The surface that this nanobody covers on the anti-sigma-B factor antagonist from Cyanophyceae has a mixed character. One helix presents both charged and hydrophobic side chains, while a neighbouring stretch offers more hydrophobic groups and exposed backbone.

The target sequence: MSALKIFNPTGWLGGQEANPPLLQETTAAINQGAKAILIDFTHVTFVDSMGVGILVRILKRAEKDGCHLYLCAMNSSARMIMDMIGVDQVFDIHPDRESVDRAVAERFS

The starting nanobody: QVQLVESGGGLVQAGGSLRLSCAASGFTGPPAAMAWYRQAPGKEREWVAAIRLSGSIIKYADSVKGRFTISRDNAKNTVYLQMNSLKPEDTAVYYCYVPDDGYYWGQGTQVTVSA

This is the structural model for those sequences.
Amino acid sequence: MSALKIFNPTGWLGGQEANPPLLQETTAAINQGAKAILIDFTHVTFVDSMGVGILVRILKRAEKDGCHLYLCAMNSSARMIMDMIGVDQVFDIHPDRESVDRAVAERFS
Amino acid sequence: QVQLVESGGGLVQAGGSLRLSCAASGFTGPPAAMAWYRQAPGKEREWVAAIRLSGSIIKYADSVKGRFTISRDNAKNTVYLQMNSLKPEDTAVYYCYVPDDGYYWGQGTQVTVSA
Repeated sequence: MSALKIFNPTGWLGGQEANPPLLQETTAAINQGAKAILIDFTHVTFVDSMGVGILVRILKRAEKDGCHLYLCAMNSSARMIMDMIGVDQVFDIHPDRESVDRAVAERFS
Repeated sequence: QVQLVESGGGLVQAGGSLRLSCAASGFTGPPAAMAWYRQAPGKEREWVAAIRLSGSIIKYADSVKGRFTISRDNAKNTVYLQMNSLKPEDTAVYYCYVPDDGYYWGQGTQVTVSA
């Protein structure tokens, strides 16, 4: 069960970052054998289309290695951009950490 | 050059079947996810189905569950939508969608279901 790795980005996801820290950190965890990644958006205040692109890159990397990507606690503006771009149903988005913990227990039991 | 090429649309009677295809090319490796959307005249575009690269996650809109099946062939980078028990309400332009490398939509293929 120790295969779930949790990330808590803060502030603005996106912008003009050449080497996004979130992508680097999640990729390292996947390389080390993580079976599940949770990105907790509790402290993320803003997501733009470049930020959604970072999430898609993380998803692609996770899917290649059989790692399941969970997202949780997105605020309403973040959910709106996900829907407008057309990726809302592509990701496994949960209301909170507790919902993810239940899903992980069910998937890896 | 990224391309999404949809095919398989047409006119069919209620209760009939169609199979849509969308071939993806020009992407960096197989797409992380592929999806189908549809838009009926005078309505907002709506999500129909999605499938991830691994195939372990498959999702359907409630309106099509049990009637439609999404699948993909990763060797061909192609997604399929098998549509059974078609209803007049399924009449729409169906769009292939890939979020990788810049959020790409296909040109759409018309599906018309007559009573």

All structures and effects on binding here are computed rather than measured, so any of them may be mistaken. Residues are numbered sequentially along each chain, not by an antibody scheme. Mutations are always in the binder, and each variant is compared with the parent sequence, the best design so far.

Q: What does Ser54Arg/Tyr103Leu do to the starting design?

A: It makes it inferior by the score. Binder Tyr103 hydrogen-bonds to the backbone of target Ser49 and Gly53 and rests against Val52 and Ile85. Leucine, shorter and without a hydroxyl, keeps only Ile85. Arg54 replaces serine's bonds to target Glu63 with bonds to the backbone of Glu63 and Lys64. Either mutation could be responsible.

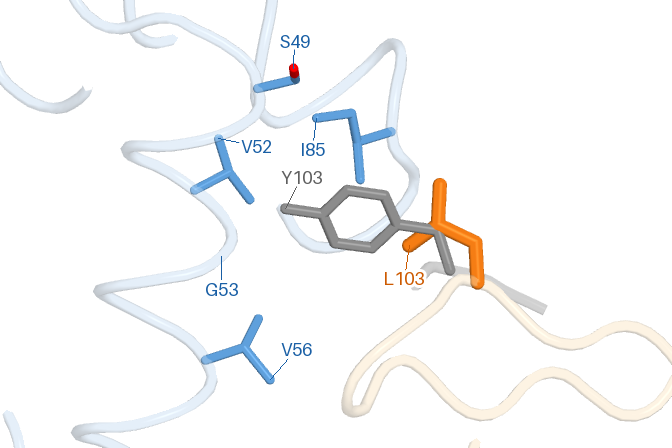
Tyr103Leu, with the old side chain in gray, the new one in orange, and target Ser49, Val52, Gly53 and Ile85 in blue. Throughout, dashed lines are the polar contacts of just the one model drawn; the text goes by what most predictions agree on, which may be fewer bonds.

Q: How does Gly29Glu/Leu53Phe/Tyr97Arg fare?

A: By the score it is far inferior. Arg97 hydrogen-bonds to the target backbone but gives up tyrosine's packing against target Gly86 and Val87, which suggests that the ring matters. Phe53 only grazes target Glu63, where leucine packs, and Glu29 forms no salt bridge with the nearby target lysines.

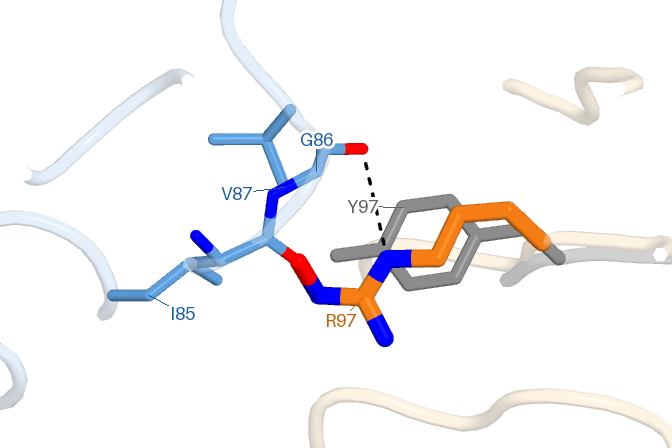
Tyr97Arg beside target Ile85, Gly86 and Val87.

Q: What about Gly29Arg/Lys59Leu/Pro99Lys?

A: This variant is far inferior, and it cannot be placed reliably on the target. The parent's contacts suggest reasons: leucine cannot make binder Lys59's hydrogen bonds to the backbone of target Gln89 and Phe91, Lys99 brings charge to hydrophobic target Val56, and Arg29 would sit near the like-charged target Lys60.

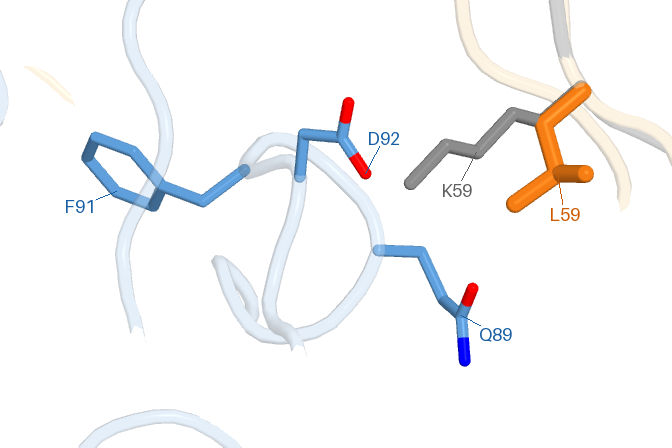
Lys59Leu laid onto the parent's pose, near target Gln89, Phe91 and Asp92.

Q: Where does Pro30Tyr/Ser54Asn/Tyr103Leu land?

A: The score finds it greatly inferior. Asn54 loses serine's hydrogen bonds to target Glu63, and Leu103 again holds only target Ile85. Tyr30, like proline, merely brushes target Lys60, apparently offering nothing in return.

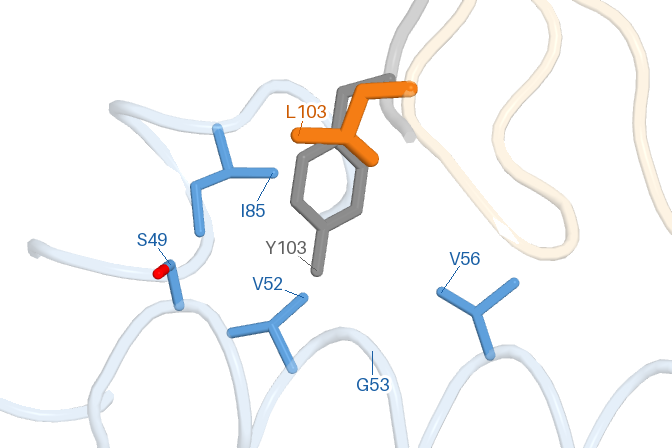
Tyr103Leu among target Ser49, Val52, Gly53 and Ile85.

Q: What follows from Arg52Glu/Ser54Asp/Tyr103Phe?

A: A far inferior score, with no dependable binding pose. In the parent, binder Arg52 forms a salt bridge with target Glu63, and Ser54 hydrogen-bonds to the same residue. Placing acids at both positions probably turns attraction into repulsion. Phe103 also lacks the hydroxyl that lets tyrosine bond to the target backbone.

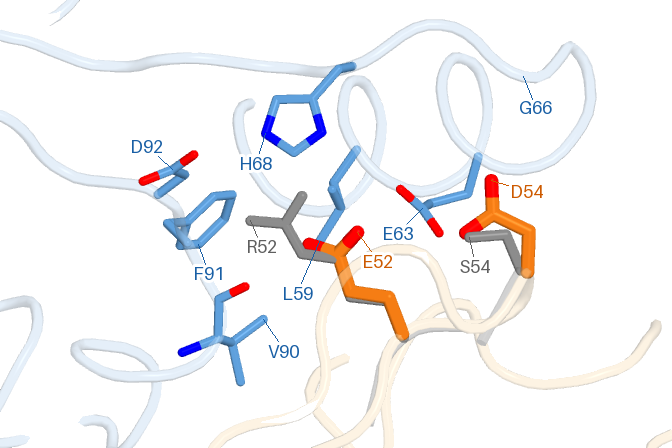
Arg52Glu/Ser54Asp overlaid on the parent's pose, around target Leu59, Glu63 and Val90.

Q: How does Thr28Glu/Ala32Val/Tyr97Arg compare?

A: It is inferior by a wide margin. Glu28 keeps the backbone bond to target Lys60, and Val32 adds contact with target Glu63. Arg97, however, again loses target Val87, while binder Leu53 and Tyr103 lose packing elsewhere. Those losses may outweigh the gain.

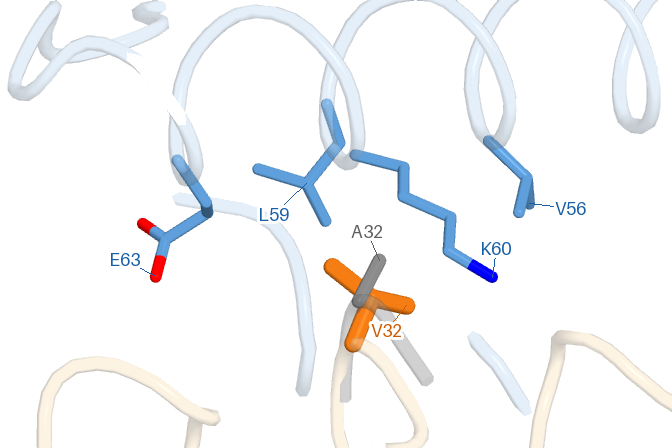
Ala32Val facing target Val56, Leu59, Lys60 and Glu63.

Q: What happens with Pro30Ser/Arg52Tyr?

A: The variant is superior by the score and becomes the parent sequence. Tyr52 gives up arginine's salt bridge, but it keeps the packing against target Leu59 and Glu63 and the bond to the backbone of Val90, and now packs against Val90 too. Binder Ser56 gains a hydrogen bond to target Glu63, perhaps compensating for the lost charge pair. Ser30 remains peripheral, though its share cannot be separated.

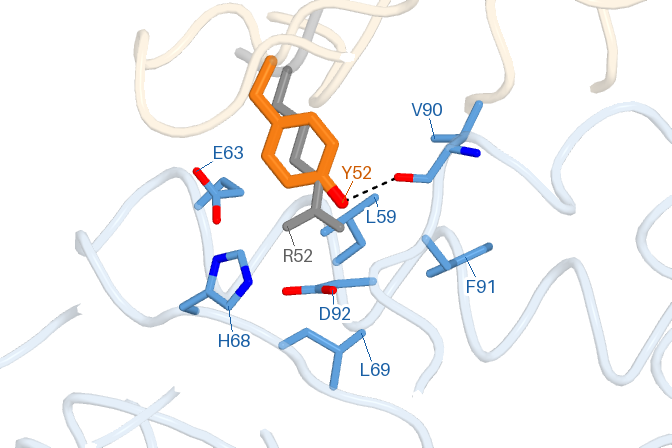
Arg52Tyr among target Leu59, Glu63, His68 and Val90.

Q: From this parent, what does Gly29Ser/Tyr52Asn/Asp101Gly give?

A: A far inferior design whose position on the target is uncertain. Binder Gly29 and Asp101 have no stable target contacts to lose, so suspicion falls on removing the Tyr52 ring from target Leu59 and Val90. Altered loop shapes could also contribute.

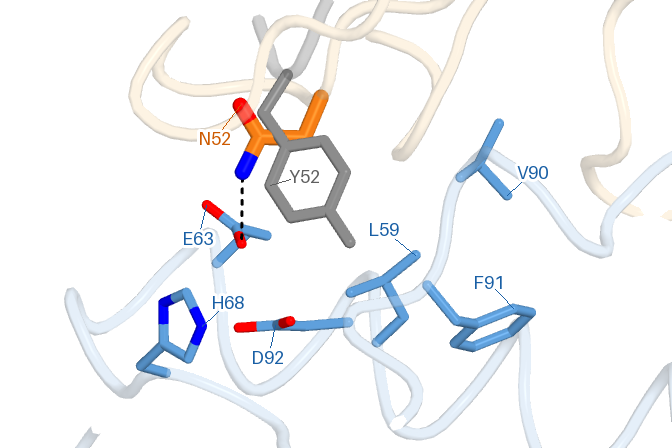
Tyr52Asn near target Leu59, Glu63 and Val90.

Q: And Gly29Asp/Tyr52Thr/Ser54Gly?

A: By the score it is superior, and all three mutations carry forward. Asp29 forms a salt bridge with target Lys64, where glycine offers no lasting contact. Thr52 loses tyrosine's hold on target Val90 but still packs against Leu59 and Glu63, and it hydrogen-bonds to Glu63. Gly54 bonds to that glutamate through its backbone. Small residues plausibly let CDR2 settle around the acid.

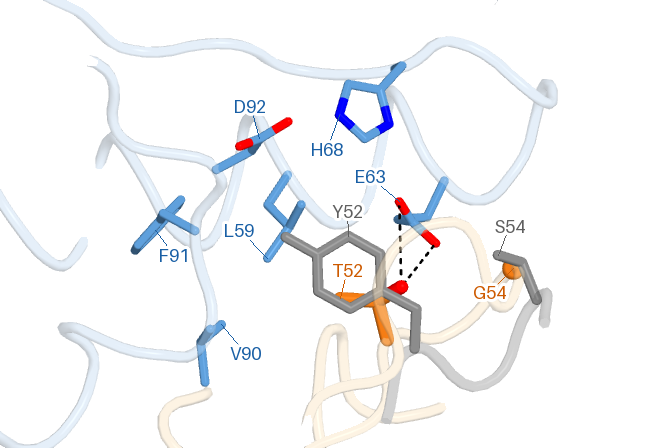
Tyr52Thr/Ser54Gly beside target Leu59, Glu63 and His68.

Q: What is the effect of Ala32Gly/Tyr103Asp?

A: The result is far inferior. Gly32 loses the methyl group that meets target Leu59 and Lys60. Asp103 abandons tyrosine's hydrogen bonds and hardly reaches target Ile85, a hydrophobic neighbour likely to suit a carboxylate poorly. New CDR2 contacts with target His68 and Val90 do not appear to compensate.

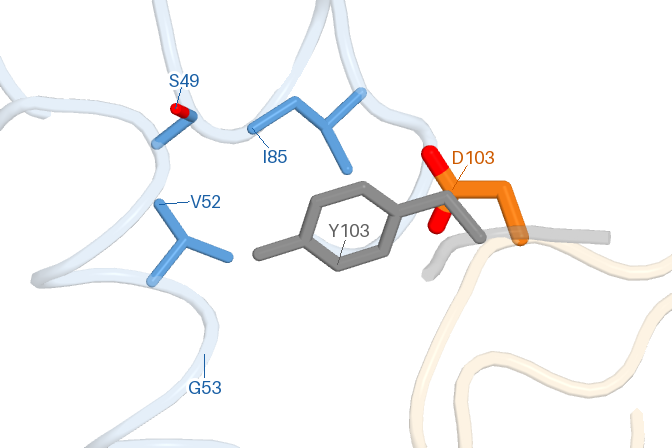
Tyr103Asp with target Ser49, Val52, Gly53 and Ile85.

Q: How does Thr52Val/Ile57Met/Asp100His do?

A: Its score is greatly inferior. Valine matches threonine's shape and packing but cannot hydrogen-bond to target Glu63. His100 replaces a salt bridge to target Lys60 with a hydrogen bond, and Met57 trades target His68 for Val90. Binder Asp29 also switches from target Lys64 to Lys60. The disturbed polar contacts are a likely cost.

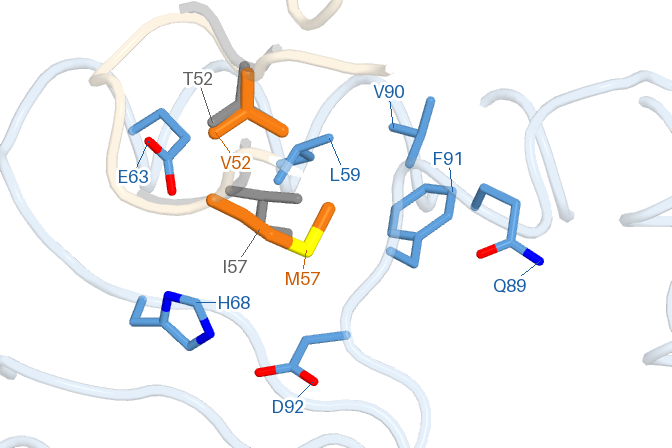
Thr52Val/Ile57Met near target Leu59, Glu63, His68 and Val90.

Q: What comes of Asp29Thr/Ser30Ile/Asp100Tyr?

A: It is far inferior by the score, and no trustworthy complex emerges. The parent pairs binder Asp29 with target Lys64 and binder Asp100 with target Lys60. Removing both acids probably undoes that charge match, and Ile30 might also disturb serine's backbone bond to target Lys60.

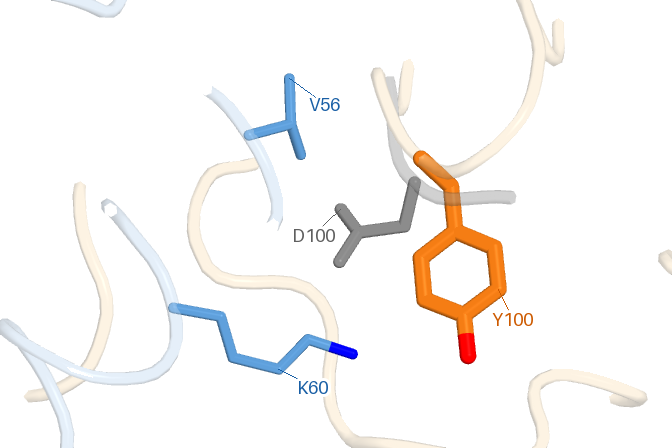
Asp100Tyr placed on the parent's pose, beside target Val56 and Lys60.

Q: Where does Asp29Arg/Leu53Val/Ser56Pro stand?

A: Far inferior, again without a reliable pose. Arg29 would put positive charge beside target Lys64, and Val53 shortens a side chain that packs there. Proline has neither the hydroxyl nor the backbone NH of binder Ser56, so the bonds to target Glu63 and His68 are presumably lost.

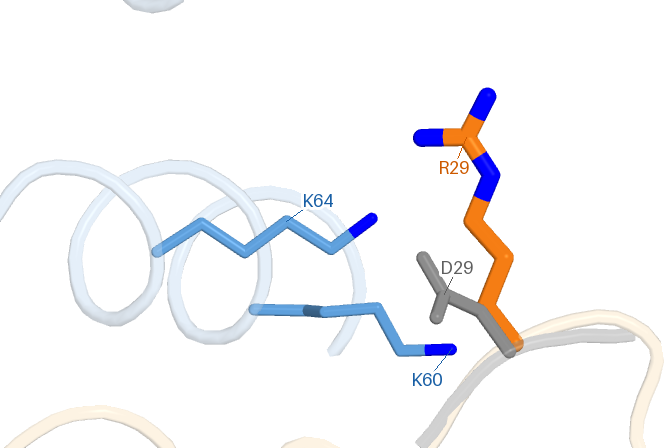
Asp29Arg laid onto the parent's pose, near target Lys60 and Lys64.

Q: What does Ile57Tyr/Tyr97Val bring?

A: A design that the score rates far inferior. Tyr57 keeps isoleucine's partners, adding packing against target Val90 and a bond to the backbone of Phe91. Val97, though, loses all of tyrosine's contacts with target Ile85, Gly86 and Val87, making it the likelier cause.

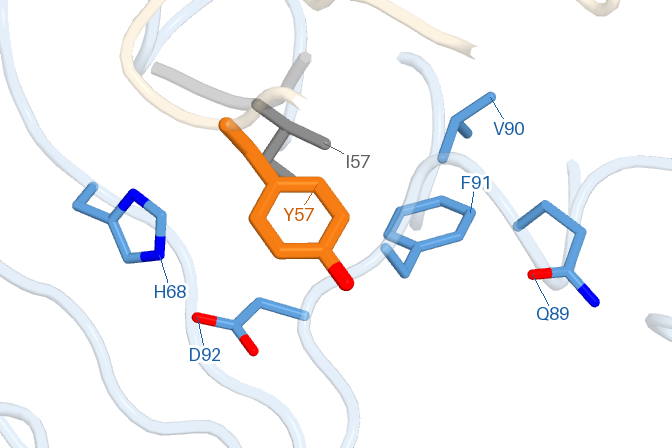
Ile57Tyr against target His68, Val90, Phe91 and Asp92.

Q: How does Pro31Val/Ala50Ser/Pro99Ile fare?

A: It proves superior by the score and is the new parent sequence. Ile99 retains proline's contacts with target Val56 and Val87 and extends to Val90, plausibly filling this hydrophobic patch better. Ser50 turns alanine's glancing contact into a hydrogen bond with the backbone of target Gln89. Val31 has no consistent target contact. Credit belongs to the mutations as a set.

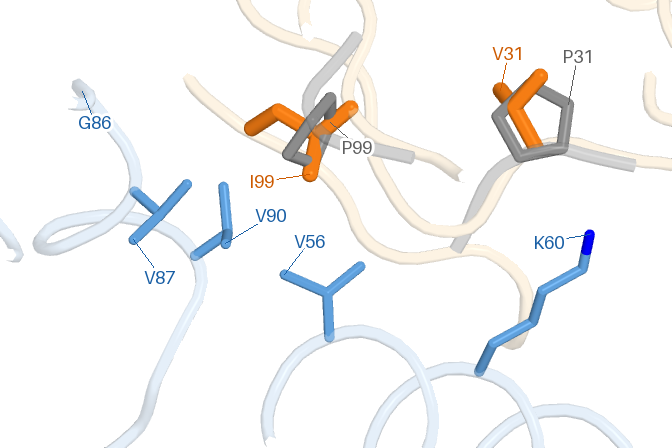
Pro31Val/Pro99Ile with target Val56, Lys60, Val87 and Val90.

Q: What about Leu53Ser/Gly54Met/Tyr97Leu?

A: This one is inferior by a large margin. Ser53 gains a backbone bond to target Glu63 but loses leucine's packing against Lys60 and Lys64. Met54 keeps its backbone bond, while binder Ser56 loses bonds to target Glu63 and His68. Leu97 still meets target Gly86 but cannot hydrogen-bond to Ile85. The damage may be spread over both loops.

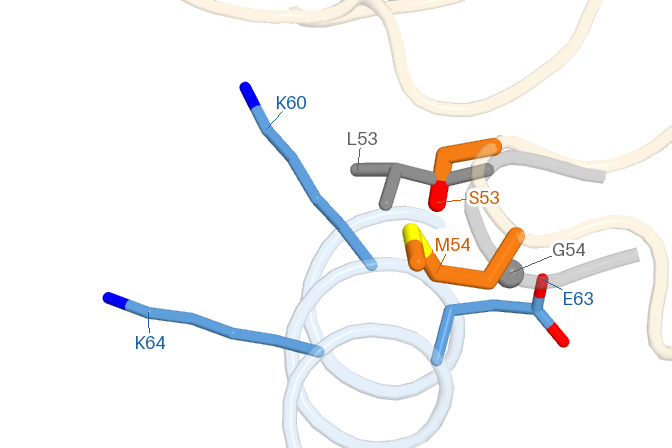
Leu53Ser/Gly54Met beside target Lys60, Glu63 and Lys64.

Q: What happens with Ser50Arg/Gly55Tyr/Asp100Ser?

A: The score is far inferior. Arg50 actually engages more of the target than serine, reaching Val90 and Phe91 as well as Gln89. But Tyr55 loses glycine's backbone bond to target Glu63, and Ser100 offers target Lys60 a hydrogen bond in place of a salt bridge. These losses probably weigh more.

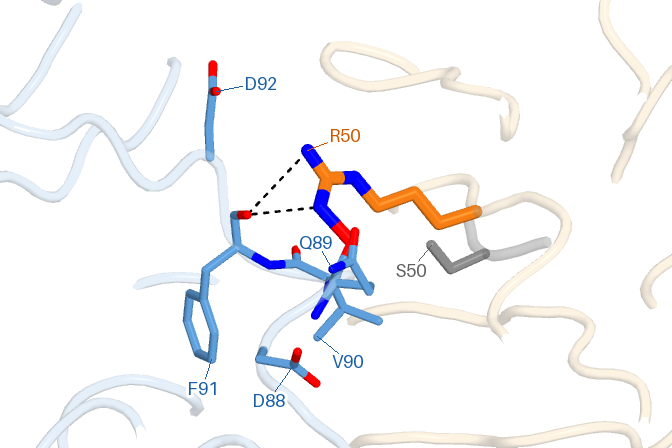
Ser50Arg along target Gln89, Val90 and Phe91.

Q: How does Asp29Glu/Leu53Lys/Ile57Ser compare?

A: It is inferior by the score. Glu29 pairs with target Lys60 alone, whereas aspartate also reaches Lys64. Lys53 shifts its packing from target Lys60 to Glu63 while staying against Lys64. Ser57 gives up isoleucine's broad contact with target His68, Val90, Phe91 and Asp92, seemingly too small to cover that surface.

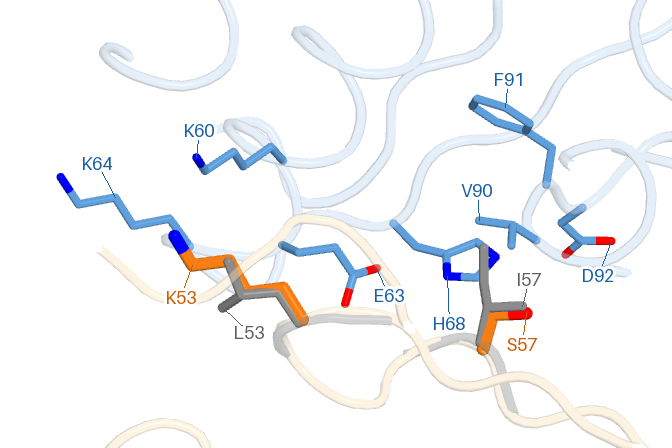
Leu53Lys/Ile57Ser near target Glu63, Lys64, His68 and Val90.

Q: What does Ser30Pro/Val31Pro/Tyr103Phe do?

A: It comes out about level by the score, so the parent stays. Pro30 preserves the backbone bond to target Lys60, and binder position 31 remains uninvolved. In this parent Tyr103 only packs against target Ile85 and Val87, and phenylalanine does the same, suggesting that the hydroxyl is dispensable here.

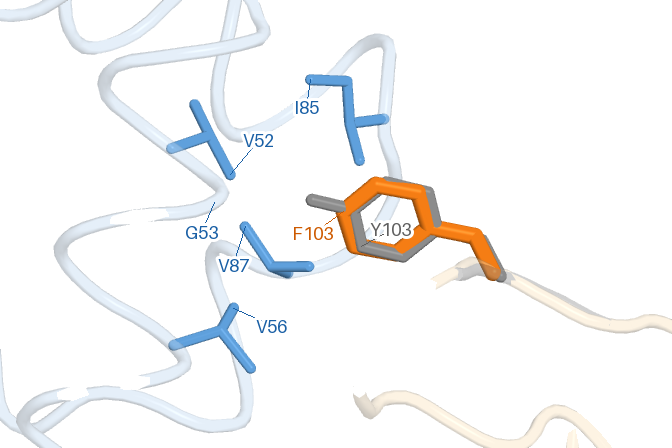
Tyr103Phe beside target Val52, Ile85 and Val87.

The best design, far superior to the start by the score and with a confidently predicted interface, carries Gly29Asp/Pro30Ser/Pro31Val/Ala50Ser/Arg52Thr/Ser54Gly/Pro99Ile.

Its sequence: QVQLVESGGGLVQAGGSLRLSCAASGFTDSVAAMAWYRQAPGKEREWVASITLGGSIIKYADSVKGRFTISRDNAKNTVYLQMNSLKPEDTAVYYCYVIDDGYYWGQGTQVTVSA

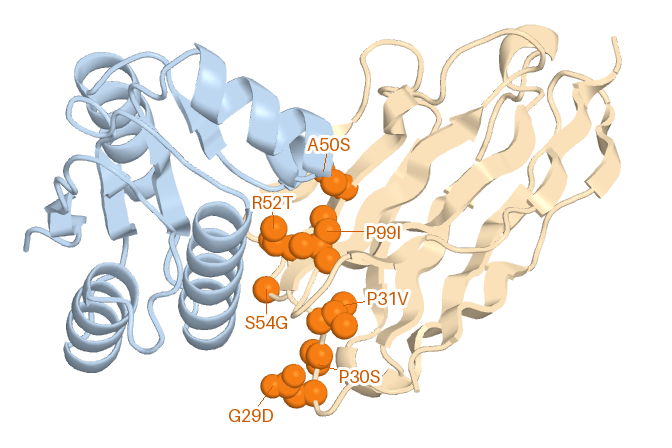
The whole final complex, with the target pale blue, the binder pale orange, and side chains that differ from the start as orange spheres.

What, then, does this target want? Since the mutations come in groups, each preference is an inference. On the charged helix, the predictions favor aspartates at binder positions 29 and 100 to meet target Lys60 and Lys64, with binder Leu53 packed alongside. Around target Glu63 they favor a compact CDR2, in which Thr52, Gly54, Gly55 and Ser56 supply hydroxyl and backbone hydrogen bonds.

On the neighbouring surface, they favor hydrophobic side chains: binder Ile99 against target Val56, Val87 and Val90, binder Ile57 across target His68 and Phe91, and an aromatic ring at binder position 103 against target Ile85. The exposed target backbone is served by binder Ser50, Lys59 and Tyr97, the last of which both packs and hydrogen-bonds.

The predictions disfavor variants that put positive charge at binder position 29, acids beside target Glu63, or charges against the hydrophobic patch, as well as those that replace binder Tyr97 or Asp100. Extra contacts from a larger side chain do not appear to repay the loss of these interactions.